Mutating a minibinder against a Rieske iron-sulfur subunit

The target is the Rieske iron-sulfur subunit of the cytochrome bc1 complex from Propionibacteriaceae, and the binder is a helical protein of 90 residues. All structures and binding changes described here are computed, not measured in the lab.

Target sequence: MSPTRRTILRGGLGIAALATGAALTGCSGGGSSQGVGPSAPATIDADQVPVGGGAVLGKKAGFVVTQPTKGSYKAFSAVCPHAGCDVSKVADGQIICPCHGSRFKITDGSVVQGPATSGLGSAKVTVEGSTLKVSA

Starting design: SNREFVQYLMEKHLDEYLKESEEEFKKYGLKDPKLKVKFMTEVNTHGAKLFDKLIEEAESMSEEEIEKIFRKYAEENKKYMEEQMKKFAQ

The predicted pose of the binder on its target:
């Protein structure tokens, strides 16, 4: 957990107020502990995520959502671990970072082609009707 | 920011870059997926040095200057790809 801010997720007390107020007003430069963009939830219509493919959620949403098999959705951080660019495209069953050409599997975000040496960070996706909700 | 402009140029030209690599594979008959991955990893690593340098320098440049250097580095990396393919084909 992150002990340095006032807190944020700890065990609990005056809980909600602390988590929201302090985090938003503080300096956000916490050294590389998260490196992803904003963690606000995002949504996308399920029909925009092809079977055997995926979609990148907005330029600043920081997520990619995939559907490896029909009805099975996965989500990942869009931040490429090699250089911090966002992945921009899902093609040929692979997630592609434009800055250095690294490629990742749509099933688990693991590296297919370098120069990246580690996979994409995980994210959560839930199906709500015809909409997918994606969060860190 | 100017770093975001360089990233935008990379995104905008990604399809062309991927097409160029496929043309090289076809021209030299490179079909083995493992060799394609090894080849592309080598070329991408070389290109990364050029474009990371541009990203670092971009803060002091106009968008016109950035675009000119981007094209120069893209051409240099294309030549590197062609040179590496000759070695992989031998």

The starting design meets the target with two helices. On helix 1, Q7, M10, E11 and L14 lie against a patch formed by target C85, S88, K89, I96, P98 and C99, while D15 makes a salt bridge to target K89. On helix 2, V37 and M40 rest on target Q113, and T41 hydrogen-bonds to the backbone of target G114. N44 bonds to the backbone of target H100 and G101, and A48 and D52 also reach target H100.

Each variant is built on the reference, the best design so far, and compared with it. Residues belong to the binder unless marked as the target's.

(1) Our model suggests that E11I+L14F enhances recognition of the target. On helix 1, I11 keeps the contact with target P98 but not S88. F14 still lies on target I96 and P98, trading K89 for G101 as the pose shifts. A nonpolar side chain and a broad ring plausibly suit this greasy patch, though their effects cannot be separated. Both enter the reference.

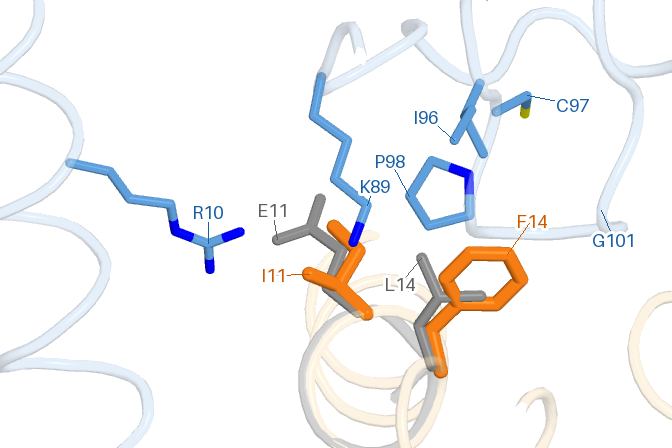
Close-up of E11I+L14F near target I96, P98 and G101, with old side chains gray, new ones orange and target residues blue. The close-ups each come from a single predicted structure, whose polar contacts are dashed; only those that persist from model to model count as bonds in the text.

(2) For the K12M+N44L variant, predicted affinity declines sharply, and no reliable pose emerges. K12 on helix 1 has no stable contact, but in the reference N44 on helix 2 hydrogen-bonds to the backbone of target H100, G101 and G114. Leucine is similar in size yet cannot make those bonds, so it is the likelier cause. The reference stays.

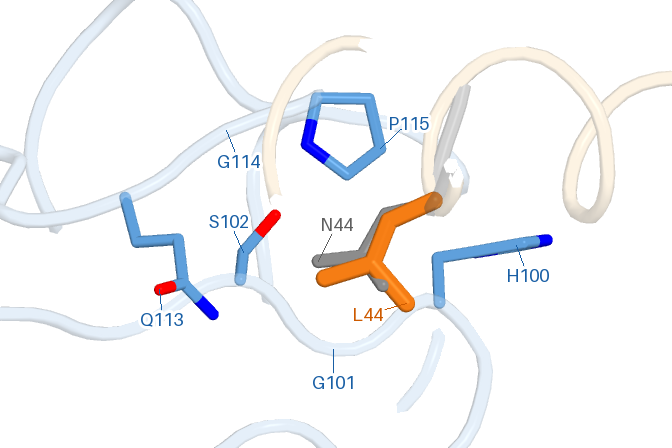
Close-up of N44L with target H100, G101, G114 and P115.

(3) F5Y+A48V appears strongly detrimental to predicted binding and is dropped. On helix 1, Y5 loses the contacts F5 makes with target M1 and P3. On helix 2, V48 keeps target H100 and adds H82, and the pose moves. The branched valine may crowd a spot that fits alanine, although the loss at position 5 could also matter.

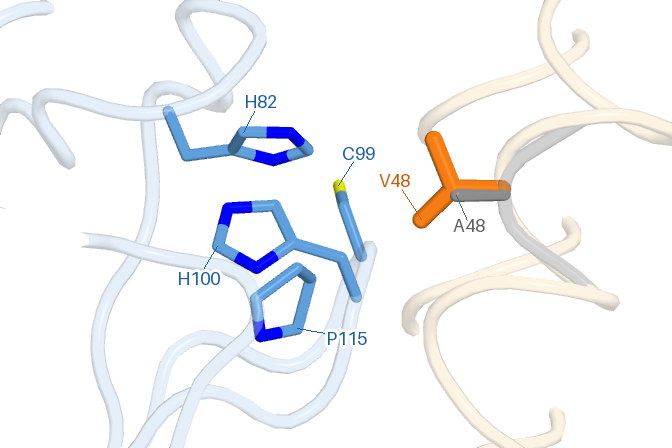
Close-up of A48V with target H82 and H100.

(4) Variant M40P+N44L+T45V+E67M gives a large predicted affinity loss and is discarded. The model cannot place it with confidence. Leucine again removes the N44 hydrogen bonds, and proline may distort helix 2 where M40 rests on target Q113. T45 only grazes target P115, and E67 on helix 3 has no stable contact.

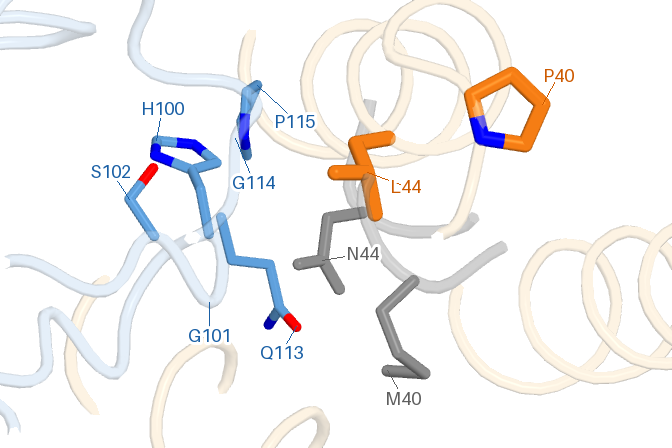
Close-up of M40P and N44L with target H100, G101, Q113 and G114.

(5) Our model suggests that L30F+H46Q+A48S greatly hinders recognition, leaving no dependable pose. Of the original residues, only A48 steadily touches the target, at H100, and a hydroxyl may suit that spot less than a plain methyl group. L30 in a loop and H46 on helix 2 could instead matter through the binder's fold. None is kept.

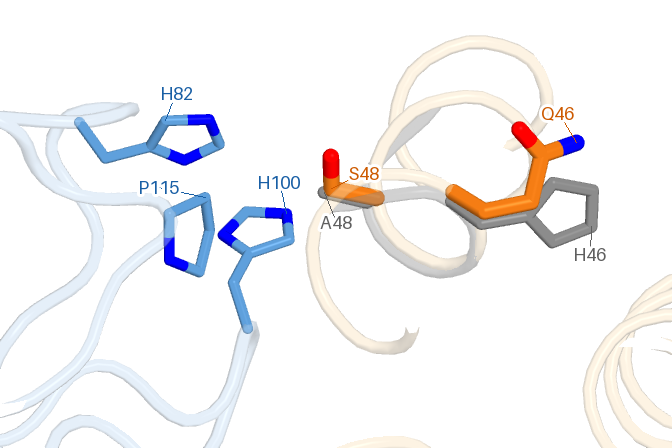
Close-up of H46Q and A48S with target H82, H100 and P115.

(6) For the F5L+D15Y+L18Y variant, computed affinity falls steeply, and the pose is uncertain. All three positions are on helix 1. Tyrosine cannot replace the salt bridge from D15 to target K89, and it adds bulk where L18 brushes target R103. F5L also removes the ring that lies on target M1 and P3. Any of these could contribute, and the reference stands.

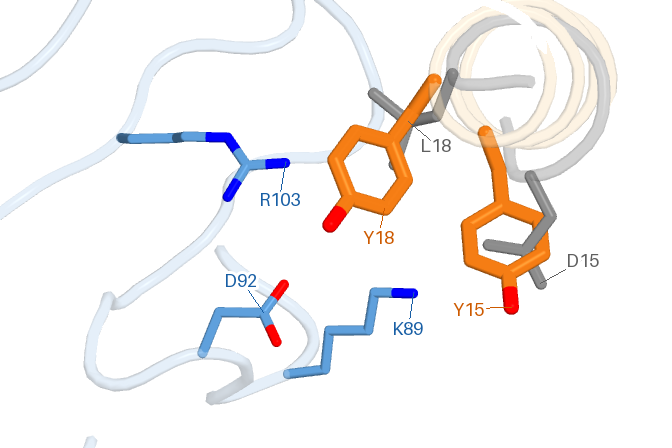
Close-up of D15Y and L18Y with target K89, D92 and R103.

(7) Y8E+M10Q+P33E+V37I appears beneficial to binding in the model. On helix 1, M10 simply packs against target C99, whereas Q10 also hydrogen-bonds to that residue's backbone and to target H100. On helix 2, the larger I37 reaches target V112 as well as Q113. Positions 8 and 33 make no stable contact before or after, and the pose shifts. The added bonds and packing are plausible sources of the gain, and all four mutations are carried forward.

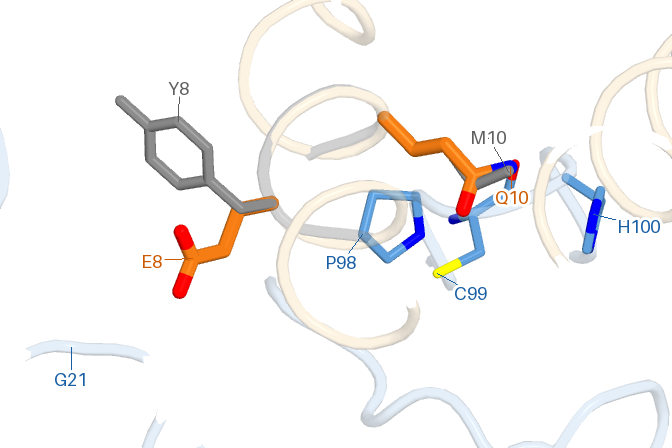
Close-up of Y8E and M10Q with target P98, C99 and H100.

(8) Variant K12E+Y17R+E20N brings a predicted affinity loss and is set aside. None of these helix 1 positions holds the target in the reference. R17 now hydrogen-bonds to the backbone of target P98 and C99, but the pose shifts, and both F14 and N44 lose touch with target G101. The new bonds may cost more than they return.

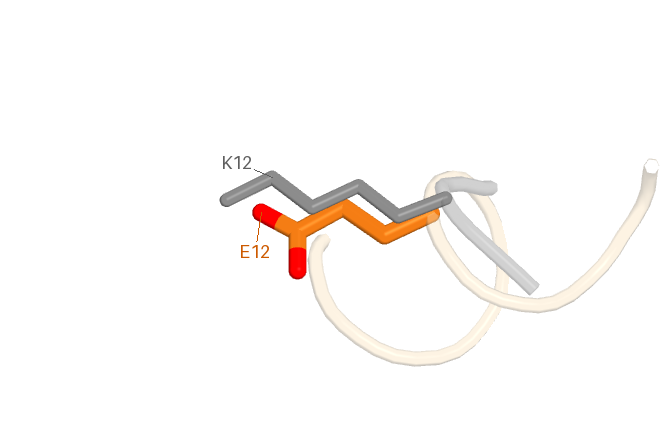
Close-up of K12E, with no target residue near enough to be drawn.

(9) Our model suggests that K12E+Y17R+R71K hinders recognition, so the reference is unchanged. E12 and the helix 3 residue K71 make no stable contact, while R17 bonds to the backbone of target P98. The pose again moves: F14 and N44 stop packing on target G101, and N44 loses its bond to target G114. The repeated pattern points to R17, although K12E is also present both times.

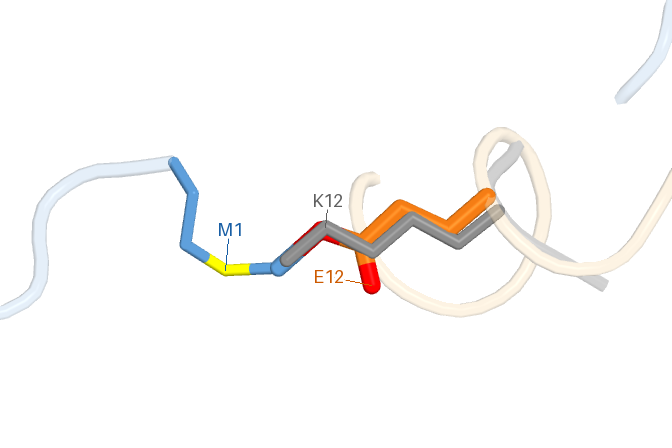
Close-up of K12E with target M1.

(10) For the E8L+Q10L+N44G variant, modelled affinity drops markedly. L10 still packs against target C99 but lacks the hydrogen bonds of Q10. G44 gives up the backbone bonds of N44 and only skims target H100 and P115, while position 8 stays out of contact. The pose shifts, probably because both helices lose a polar anchor. The variant is not retained.

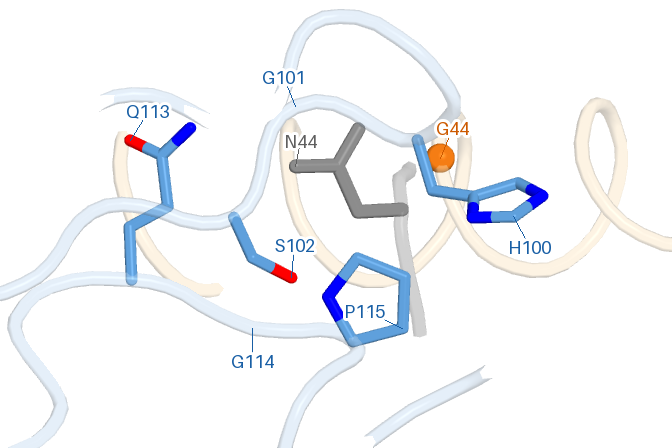
Close-up of N44G with target H100, G101, G114 and P115.

(11) E8K+Q10N+F51W appears highly detrimental to computed binding and is rejected. No pose is trustworthy. Asparagine keeps the amide of Q10 but is one carbon shorter, perhaps too short to bond with target C99 and H100. Tryptophan adds bulk on helix 2 where F51 grazes target H100, and E8K reverses a charge that has no stable partner.

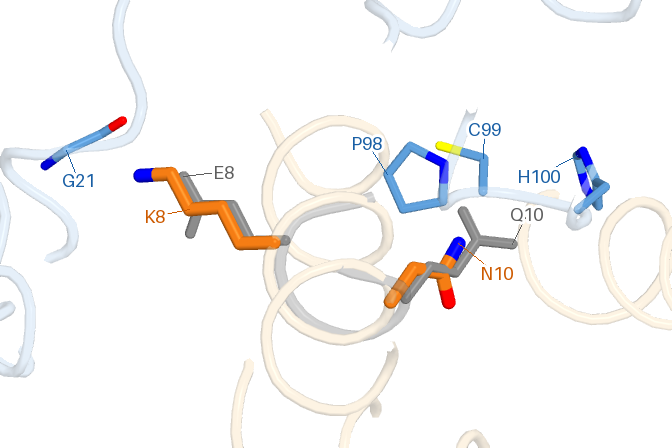
Close-up of E8K and Q10N with target P98, C99 and H100.

(12) Variant M40Y+N44R produces a large predicted affinity loss, with no settled pose. Arginine can donate hydrogen bonds, but it is probably too long for the place N44 occupies among target H100, G101 and G114. Tyrosine also puts a rigid ring where the flexible M40 meets target Q113. Neither is kept.

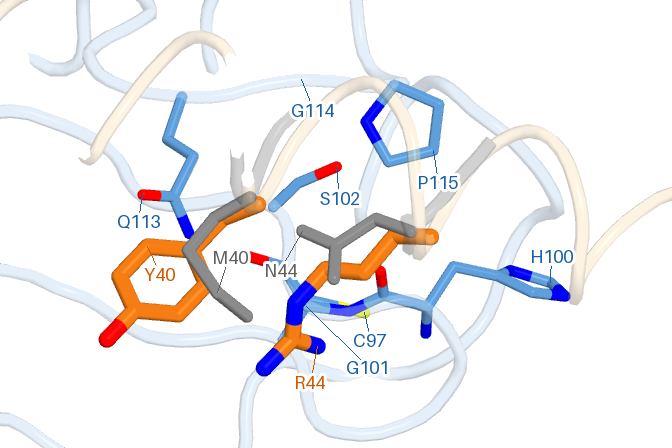
Close-up of M40Y and N44R with target H100, G101, Q113 and G114.

(13) Our model suggests that S1L+E4T weakens recognition. Position 1, at the binder's tip, has no stable contact either way. On helix 1, T4 loses the salt bridge that E4 makes to target K60, and the pose shifts. This peripheral charge pair may therefore help, and the reference keeps it.

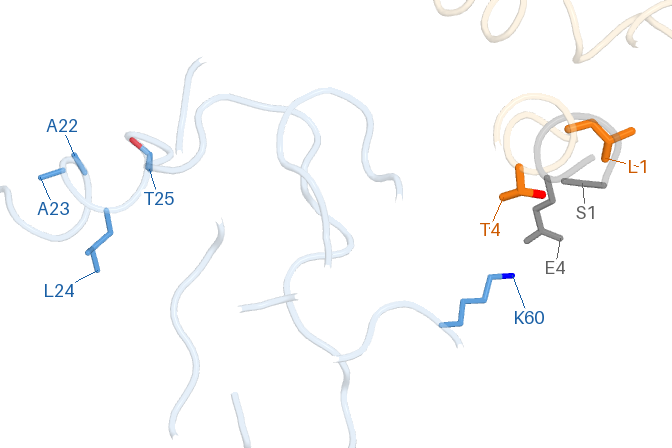
Close-up of S1L and E4T with target L24, T25 and K60.

(14) For the Q7Y+N44Y+E63Y variant, expected affinity declines steeply, and the model finds no convincing pose. One ring replaces Q7 against target C85 and C99. Another replaces the compact amide of N44, whose backbone bonds it is unlikely to reproduce. E63 on helix 3 has no stable contact. The reference remains.

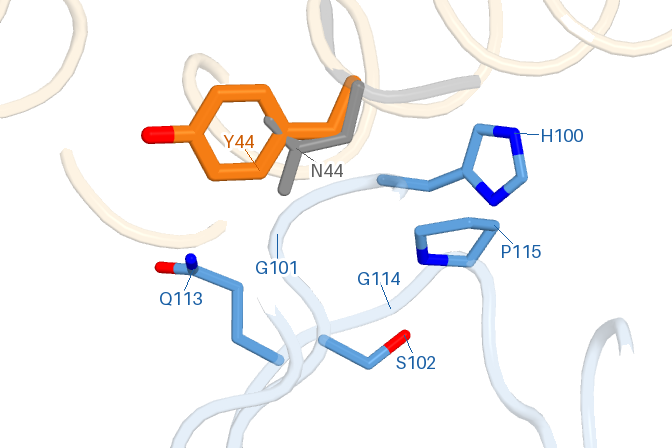
Close-up of N44Y with target H100, G101, G114 and P115.

(15) K12E+L18E+I69E appears beneficial to predicted binding. On helix 1, L18 only brushes target K89 and R103, whereas E18 forms a salt bridge with R103. Positions 12 and 69, the latter on helix 3, remain without stable contacts. The charge pair is the most direct explanation, though it is not tested alone. All three join the reference, and the inclusion of K12E strengthens the suspicion of Y17R in variants 8 and 9.

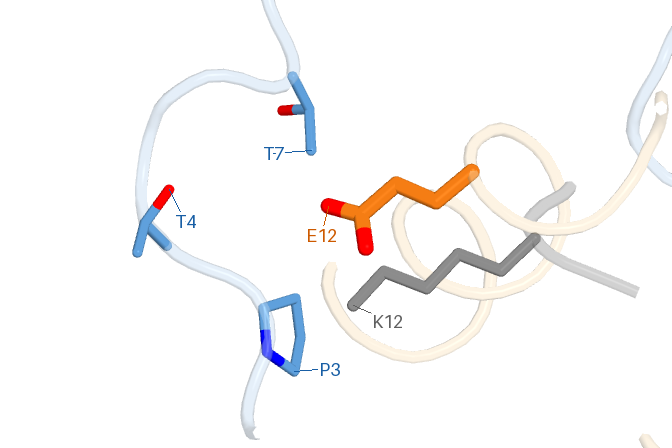
Close-up of K12E with target P3, T4 and T7.

(16) Variant L9N+A48Q shows a large predicted affinity loss and is dropped. Its placement is unresolved. Glutamine is much longer than the alanine lying against target H100, which fits the idea of limited room there. L9 has no stable target contact, but asparagine could destabilize helix 1.

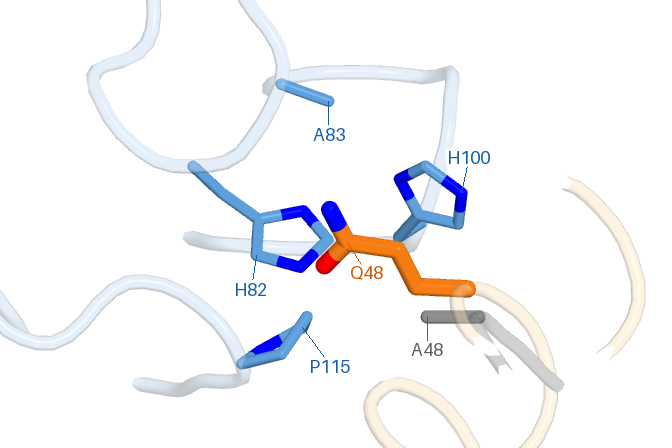
Close-up of A48Q with target H82, A83 and H100.

(17) Our model suggests that Q10V+N44L+A48N+E64N severely hinders recognition and yields no reliable pose. Three residues that meet target H100 change together: positions 10 and 44 lose their hydrogen-bonding amides, and position 48 grows. E64 on helix 3 has no stable contact. Disruption around that histidine is the likely cause, and nothing is carried forward.

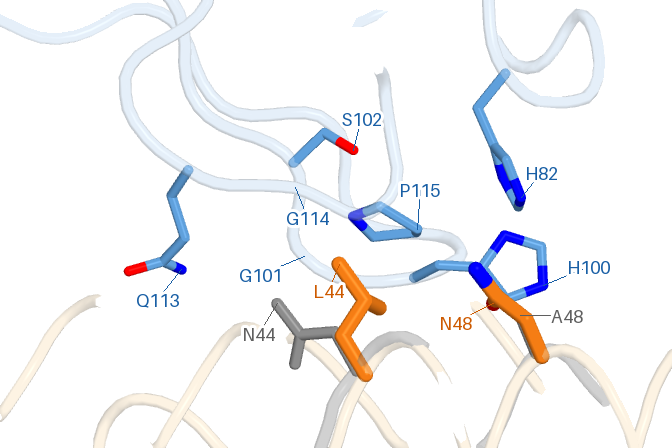
Close-up of N44L and A48N with target H82, H100, G101 and G114.

(18) For the Q10M+Y17K+R71K variant, predicted affinity falls sharply, so the reference stands. M10 packs against target H100 without the hydrogen bonds of Q10, and neither lysine makes a stable contact. In the shifted pose, F14 slides from target I96 and P98 to C99 and H100, and Q7 leaves target C85. Methionine holds position 10 in the earlier references, so the loss of Y17 may share responsibility.

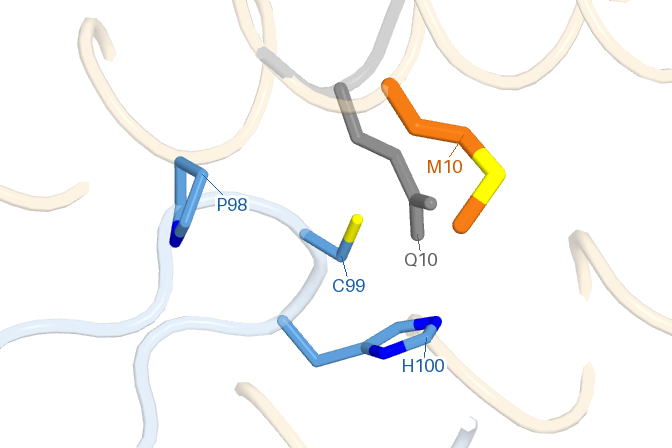
Close-up of Q10M with target P98, C99 and H100.

(19) Q7R+I37M appears inconsequential for predicted binding. R7 keeps target C85 but loses C99, and M37 covers target V112 and Q113 just as I37 does. E8 gains a salt bridge to target R10, with no clear net benefit. Both positions seem to allow some variation, and the reference is retained.

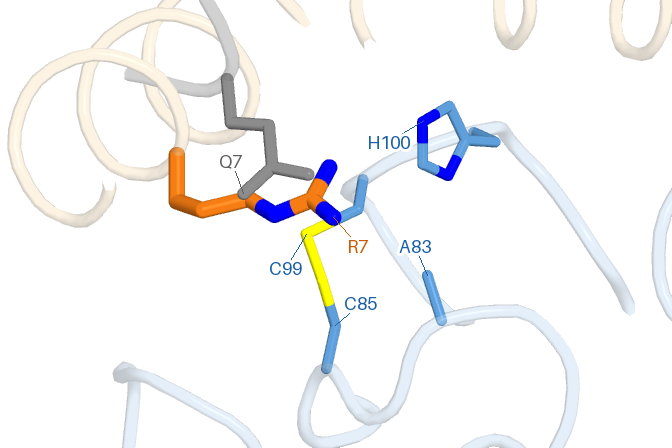
Close-up of Q7R with target A83, C85, C99 and H100.

The best design overall is variant 15, which combines Y8E+M10Q+E11I+K12E+L14F+L18E+P33E+V37I+I69E. It is predicted to bind far better than the starting design, with a confidently modelled interface.

Final design: SNREFVQELQIEHFDEYEKESEEEFKKYGLKDEKLKIKFMTEVNTHGAKLFDKLIEEAESMSEEEIEKEFRKYAEENKKYMEEQMKKFAQ

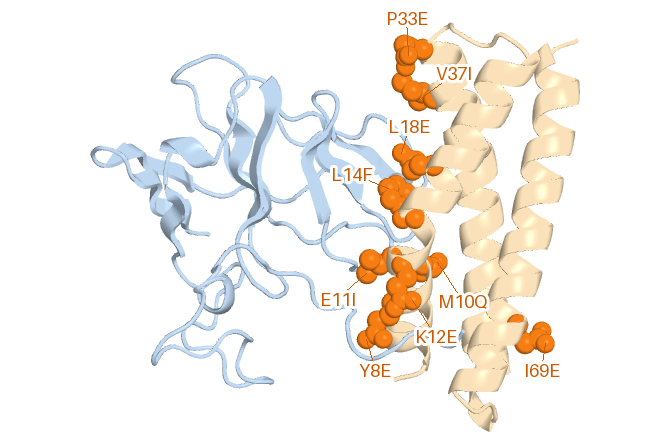
The whole final complex, with the target pale blue, the binder pale orange and side chains that differ from the start shown as orange spheres.

Because the mutations come in groups, the preferences of single positions are inferences. The predictions favor a binder that grips the target loop around C99 and H100 with two amides, Q10 and N44, both of which bond to the target's backbone. They favor a small alanine at 48 beside target H100, and nonpolar I11 and F14 over the patch formed by target I96 and P98. On helix 2, isoleucine or methionine at 37, with M40 and T41, covers target V112 to G114. At the edge, acidic D15 and E18 pair with target K89 and R103, and E4 seems worth keeping.

The predictions disfavor replacing N44 or Q10, enlarging A48, and putting a basic residue in place of Y17. They also argue against pursuing an extra contact if it moves F14 or N44 out of position.